The most distinctive residue of this site was a helix-borne phenylalanine, an oily ring on a surface crowded with arginines and histidines. The target was a DUF2218 domain-containing protein from Alphaproteobacteria, possibly a single domain of it, and the design was an 87-residue minibinder. All structures and binding changes here were computed predictions, not observations.

Target: MPASVARVAMEQPRRYLGQLCRHFAHRLPVTLAETSGSIAFPAGTCALAAEGDVLALRIEAADPAALPGLEDVVARHLLRFAFRDPPEVSWAREAG

Starting binder: GVTIKFVGEYESKKGLIYPIFEVKVGDKHYEIDIEKDKNNNVKEITIFFFAKKVTEKQKKRMAKIAMEIAKERGYKNVKRIIYNIID

Predicted starting complex, target first:
């Protein structure tokens, strides 16, 4: 399965995991637990995990052409929530 | 009506505290993030609107709700309210 991953160094990763999931839950299927969550976009899925001072993001899509759009949607929303101290978000495609 | 739910409270490494509230007005959802110190002095309230456009009337309504939350929670000295629009 084509995938893109980002490990975002930031304070309070659980806070932003919750904000992202709650935001998208208004219009998309979302699961949300204390330190993890998932968002089901039409073109793929985003798994989220809060691990210490890192927000771990994993996007999967059957069509690799969908990955850049999903990366952009997730990153720009995260940056809007974290506007006071925007983290660096760098996506890496998962090696087989 | 108006429904207000306390979501949780987070602390930065610098000791600032962030209580977060979900607010529902009719069919619309909002998030209110408060930045305060340990003595309940509020440095900033951020109101998140999940919409493409937001009117000044909507901003005033949500600011009143945010100030009511602060009053009920014993938060004081609110320095500013900002509006963050996310579509």
């Amino acid at each position: 399965m084509p995938a893109s991953v980002a490990r975002v160094a930031m304070e309070q990763p659980r806070r932003y995991l919750g904000q992202l999931c709650r935001h998208f839950a208004h219009r998309l299927p979302v699961t949300l637990a204390e330190t993890s969550g998932s968002i089901a976009f039409p073109a793929g899925t985003c798994a989220l995990a809060a691990e210490g001072d890192v927000l771990a993001l994993r996007i999967e899509a059957a069509d690799p052409a969908a990955l850049p759009g999903l990366e952009d949607v997730v990153a720009r929303h995260l940056l809007r929530f974290a506007f006071r101290d925007p983290p660096e978000v760098s996506w890496a495609r998962e090696a087989g | 009506g108006v429904t207000i739910k306390f979501v949780g409270e987070y602390e930065s490494k610098k000791g600032l505290i962030y209580p977060i509230f979900e607010v529902k007005v009719g069919d619309k959802h909002y998030e209110i993030d408060i930045e305060k110190d340990k003595n309940n002095n509020v440095k900033e309230i951020t109101i998140f609107f999940f919409a493409k456009k937001v009117t000044e009337k909507q901003k005033k309504r949500m600011a009143k709700i945010a100030m009511e939350i602060a009053k009920e929670r014993g938060y004081k000295n609110v320095k500013r309210i900002i509006y963050n629009i996310i579509d």

That phenylalanine was the target's F81. The binder faced the site with five strands, setting acidic side chains against the target's R15, R22 and R84, and nonpolar ones against F81 and F83. Each mutant was built on the incumbent, the best design up to that point, and compared with it.

## Positions 13 and 44

The predicted binding verdict on K to L at position 13 with E to Q at position 44 was that it worsened. In a binder loop, L13 kept the lysine's contacts with the target's E11 but lost its salt bridge to D53. On strand 4, Q44 gave up a bridge to the target's R84. The lost charge pairs probably mattered, though their shares could not be separated.

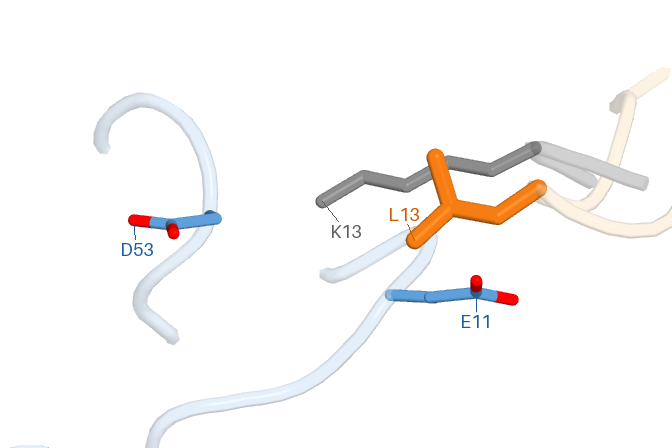
K to L at position 13 near the target's E11 and D53, with the old side chain gray, the new one orange and target residues blue. Throughout, dashed lines are the polar contacts of just the one model drawn; the text follows the consensus of the predictions, so the two can differ.

## Position 82

Changing I to S at position 82 left predicted affinity about the same. The strand 5 isoleucine had rested on the target's F83, while the small, polar serine found no lasting partner. New contacts from the binder's D33 and E35 to the target's R84 may have compensated.

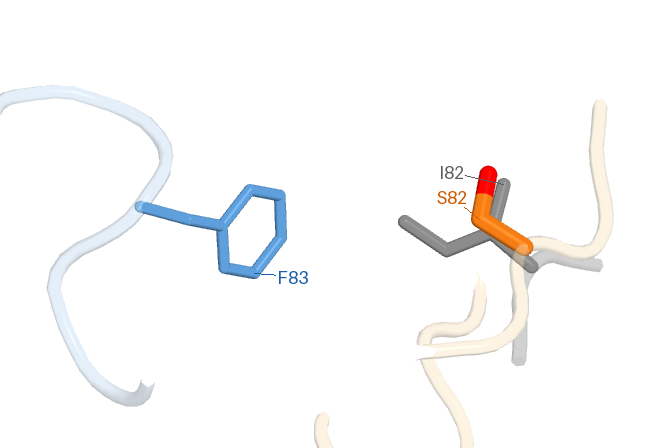
I to S at position 82, with the target's F83.

## Position 29

With H to I applied at position 29, binding was expected to be maintained. Both side chains lay against the target's H26 from strand 3, suggesting that this contact did not require a ring.

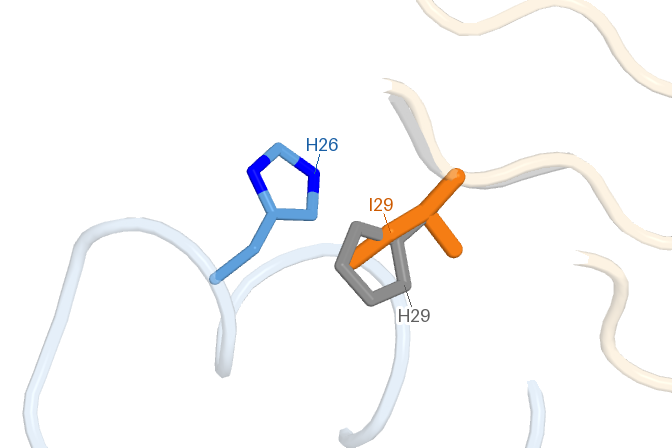
H to I at position 29, with the target's H26.

## Position 33

The predicted effect of D to E at position 33 on binding was favorable. On strand 3, the aspartate had formed a salt bridge to the target's R15 and a hydrogen bond to Q19. Glutamate kept both and also bridged to R84, presumably because its extra carbon extended the charge's reach. This mutant became the incumbent.

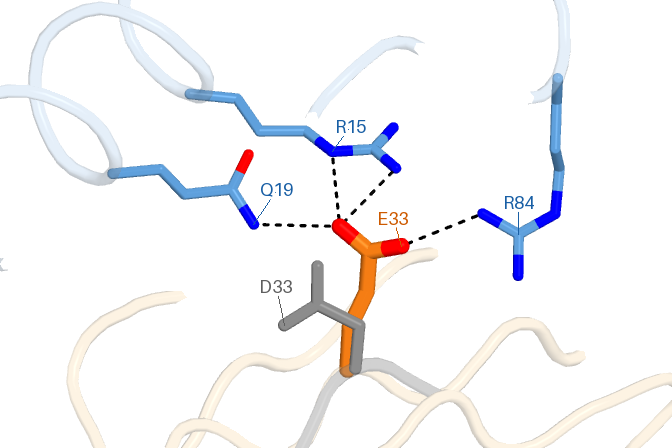
D to E at position 33, with the target's R15, Q19 and R84.

## Position 29 again

For H to Y at position 29, the computed verdict was steady binding. In this incumbent the histidine both touched and hydrogen-bonded to the target's H26. Tyrosine kept only the packing, so the hydrogen bond seemed dispensable.

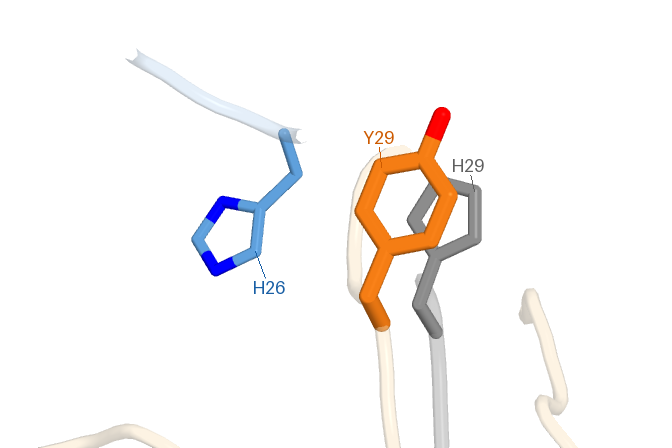
H to Y at position 29, with the target's H26.

## Position 22

Swapping E to L at position 22 kept modelled affinity roughly unchanged. The strand 2 glutamate had only grazed the target's R22 and H26. Leucine settled against R22, but the closer contact brought no evident gain.

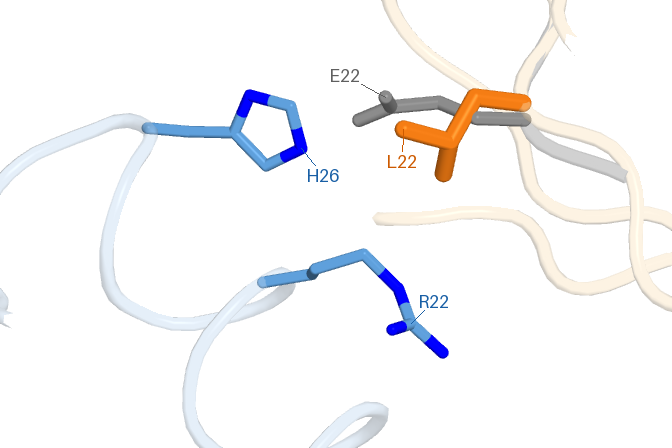
E to L at position 22, with the target's R22 and H26.

## Position 11

With E to Q at the binder's position 11, binding was predicted to hold. Either residue merely brushed the target's Q12 from strand 1, so the charge apparently did little at the interface.

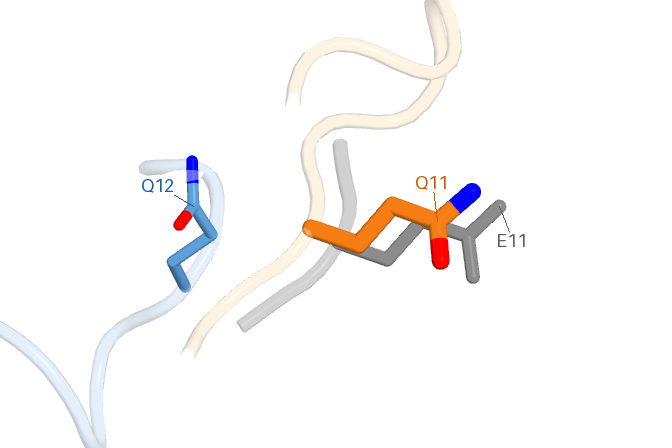
E to Q at binder position 11, with the target's Q12.

## Position 10

The computed effect of Y to I at position 10 was strongly unfavorable. Isoleucine still met the target's R15 from strand 1, but the binder's I20 lost contact with the target's Q19, and its N84 lost a hydrogen bond to the target's R80. A flat aromatic ring can lie along an arginine as a short, branched chain cannot, which may have helped seat the whole sheet.

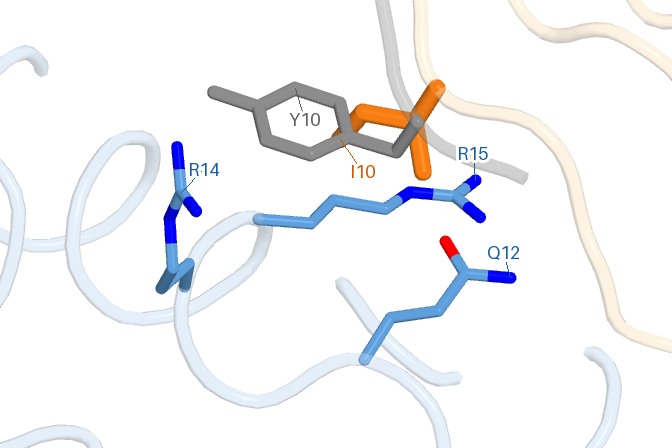
Y to I at position 10, with the target's Q12, R14 and R15.

## Position 48

The verdict on F to I at position 48 was weaker predicted binding. This strand 4 position still touched the target's F81, though the smaller side chain probably covered it less well. The binder's N84 and I85 also lost hydrogen bonds to the target's R80, while its D87 gained a salt bridge there.

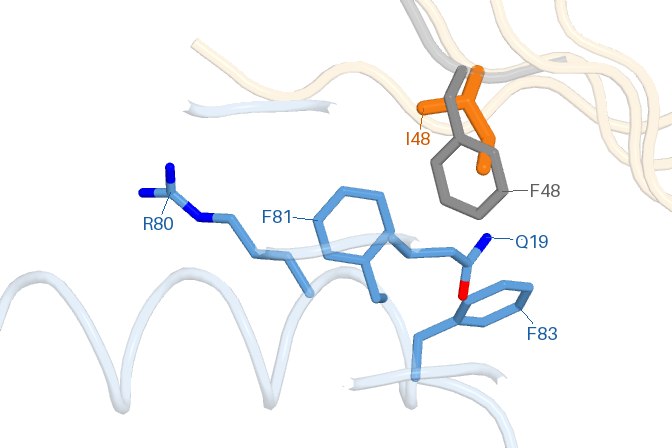
F to I at position 48, with the target's Q19, R80, F81 and F83.

## Position 50

Changing F to Y at position 50 raised predicted affinity. The strand 4 ring had lain on the target's H23 and F81. As tyrosine it lay on H23 and H26, and the binder's I86 also reached H23. A hydroxyl-bearing ring plausibly suited the polar histidines, although no new hydrogen bond appeared. The mutation was carried forward.

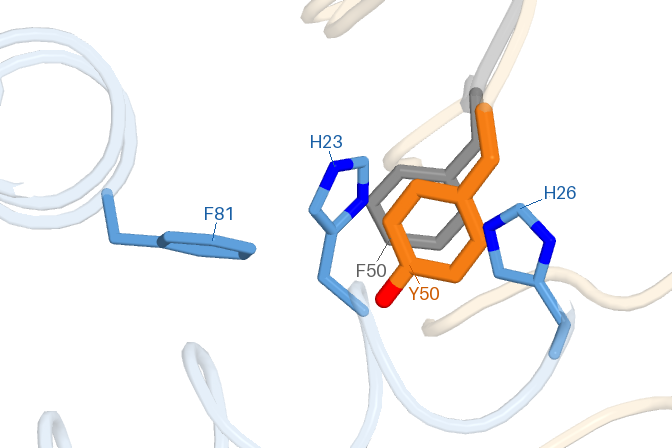
F to Y at position 50, with the target's H23, H26 and F81.

## Positions 13 and 33

With K to S at position 13 and E to D at position 33, binding was expected to stay about level. Serine lost the bridge to the target's D53 but hydrogen-bonded to its E11. Aspartate held the target's R15 while letting go of Q19 and R84. Those losses may have been offset by the serine's bonds or by new packing elsewhere on Q19 and F81, so glutamate's earlier advantage could depend on context.

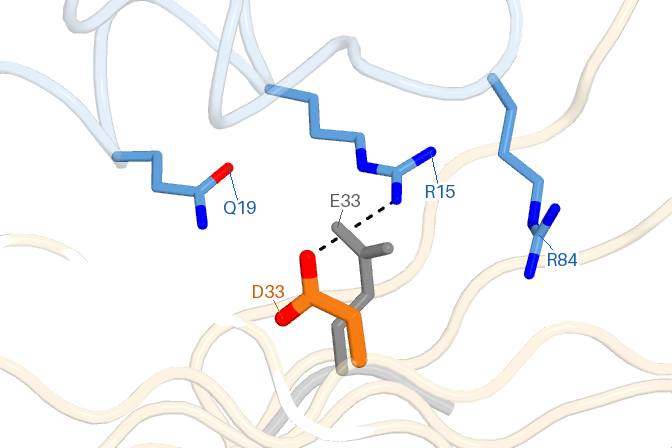
E to D at position 33, with the target's R15, Q19 and R84.

## Positions 31 and 35

The predicted effect of E to M at position 31 with E to N at position 35 was sharply unfavorable. Both sat on strand 3. Methionine replaced a salt bridge to the target's R22 and a hydrogen bond to Q19 with simple packing on R22. Asparagine hardly reached the target's R84, which E35 had bridged. Removing two acids from so basic a site was the likely cause, but neither mutation was tested alone.

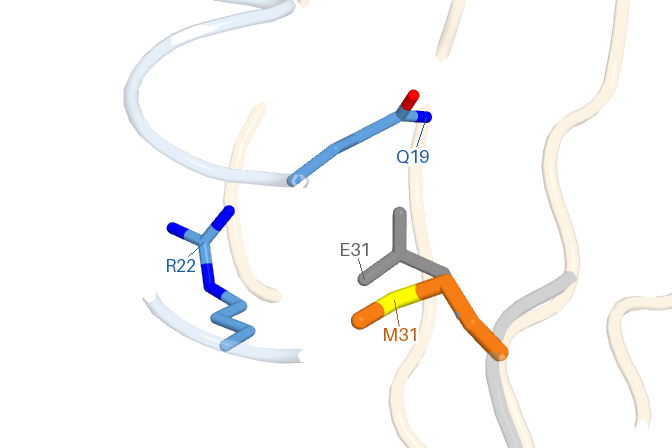
E to M at position 31, with the target's Q19 and R22.

## Position 22 again

For E to Q at position 22, the modelled verdict was improved binding. Glutamate and glutamine both lay against the target's R22, so the contacts did not explain the gain. Nor did loss of charge alone, since leucine had made no difference in an earlier incumbent. Q22 was kept.

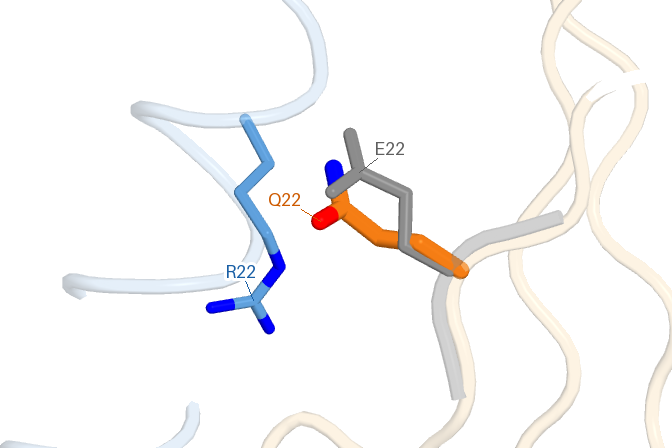
E to Q at position 22, with the target's R22.

## Position 8

Changing G to A at position 8 greatly lowered predicted affinity. Neither residue made lasting contact with the target, and small shifts elsewhere did not account for the drop. Strand 1 may have needed glycine's backbone freedom, or had no room for a methyl group.

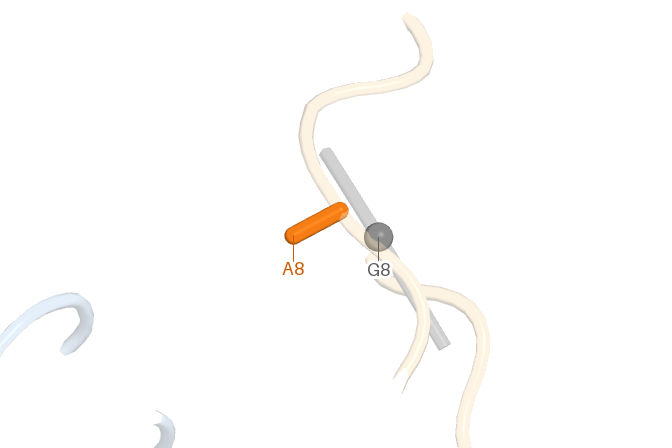
G to A at position 8, with no target residue close enough to be drawn.

## Positions 20 and 48

With I to A at position 20 and F to W at position 48, binding was predicted to be enhanced. On strand 2, alanine gave up the isoleucine's contact with the target's Q19. Tryptophan spread across the target's R80, F81 and F83, where phenylalanine had covered only F81, and the binder's D87 gained a backbone hydrogen bond to the target's R27. The smaller residue may have made room for the larger, but neither could be credited alone. Both entered the incumbent.

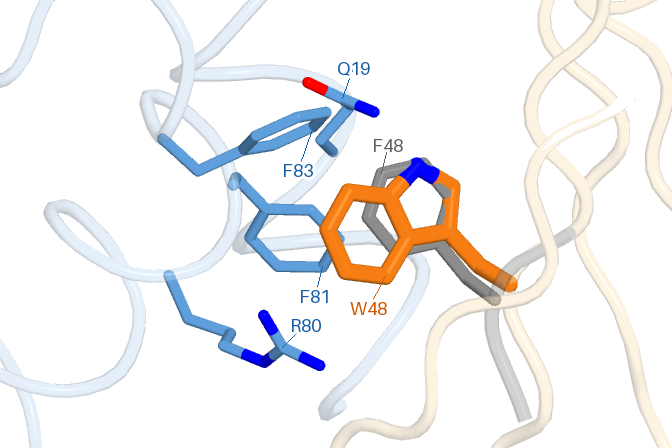
F to W at position 48, with the target's Q19, R80, F81 and F83.

## Positions 31 and 33

The computed effect of E to I at position 31 with E to T at position 33 was severely unfavorable. E31 had bridged to the target's R22, while E33 had bridged to R15 and hydrogen-bonded to Q19. Neither replacement could form a salt bridge. The mutant could not be placed reliably on the target, so its contacts remained unknown.

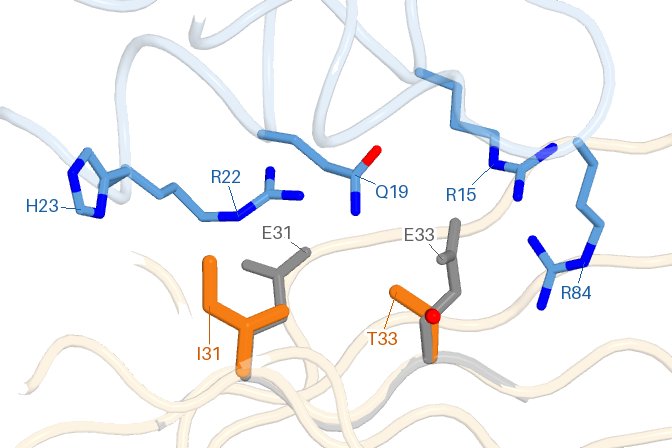
E to I at position 31 and E to T at position 33, laid onto the earlier design's pose, with the target's R15, Q19, R22, H23 and R84.

## Position 33 again

The predicted binding verdict on E to I at position 33 was a decline. Isoleucine leaned on the target's Q19 but lost both the hydrogen bond to it and the salt bridge to R15. As a lone mutation, it suggested that nonpolar contact could not replace the acid here.

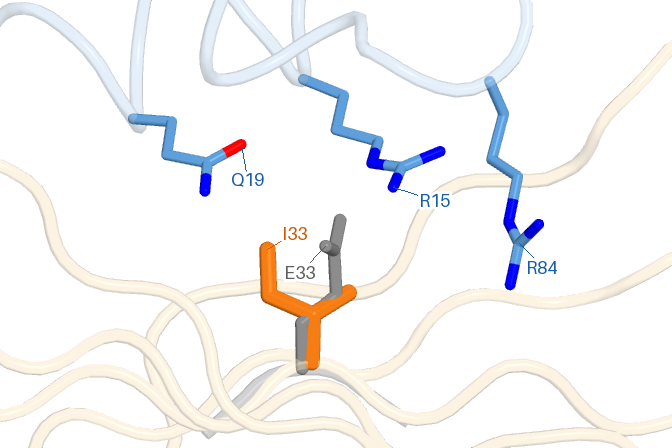
E to I at position 33, with the target's R15, Q19 and R84.

## What the target favored

The best design carried A20, Q22, E33, W48 and Y50. It was predicted to bind far better than the start, with a confidently modelled interface.

Final binder: GVTIKFVGEYESKKGLIYPAFQVKVGDKHYEIEIEKDKNNNVKEITIWFYAKKVTEKQKKRMAKIAMEIAKERGYKNVKRIIYNIID

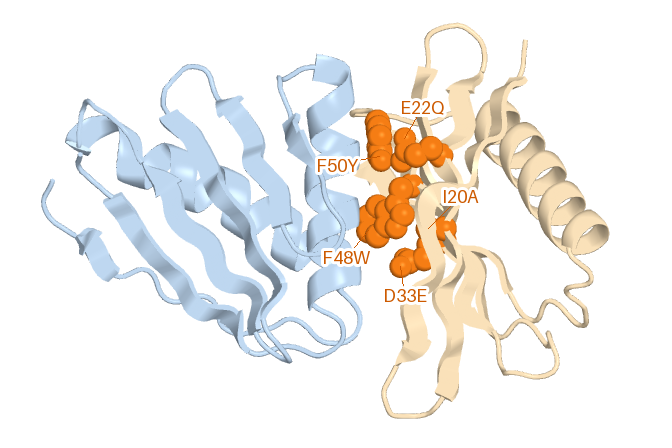
The final complex, with the target pale blue, the binder pale orange and side chains that differ from the start as orange spheres.

The predictions favored acids facing the target's arginines: the binder's E33 at R15 and Q19, E31 at R22, and E44 at R84. Only position 33 was isolated, so the case for the other two rested on double mutants.

They also favored aromatic rings, with the binder's Y10 on the target's R15, Y50 on H23 and H26, and W48, accompanied by A20, across R80, F81 and F83. Glutamine did best at binder position 22, for unclear reasons, while positions 11, 29 and 82 tolerated the substitutions tried. The changes to avoid, by these predictions, were stripping the acids from strand 3, trading the rings at positions 10 and 48 for isoleucine, and adding even a methyl group to the binder's G8.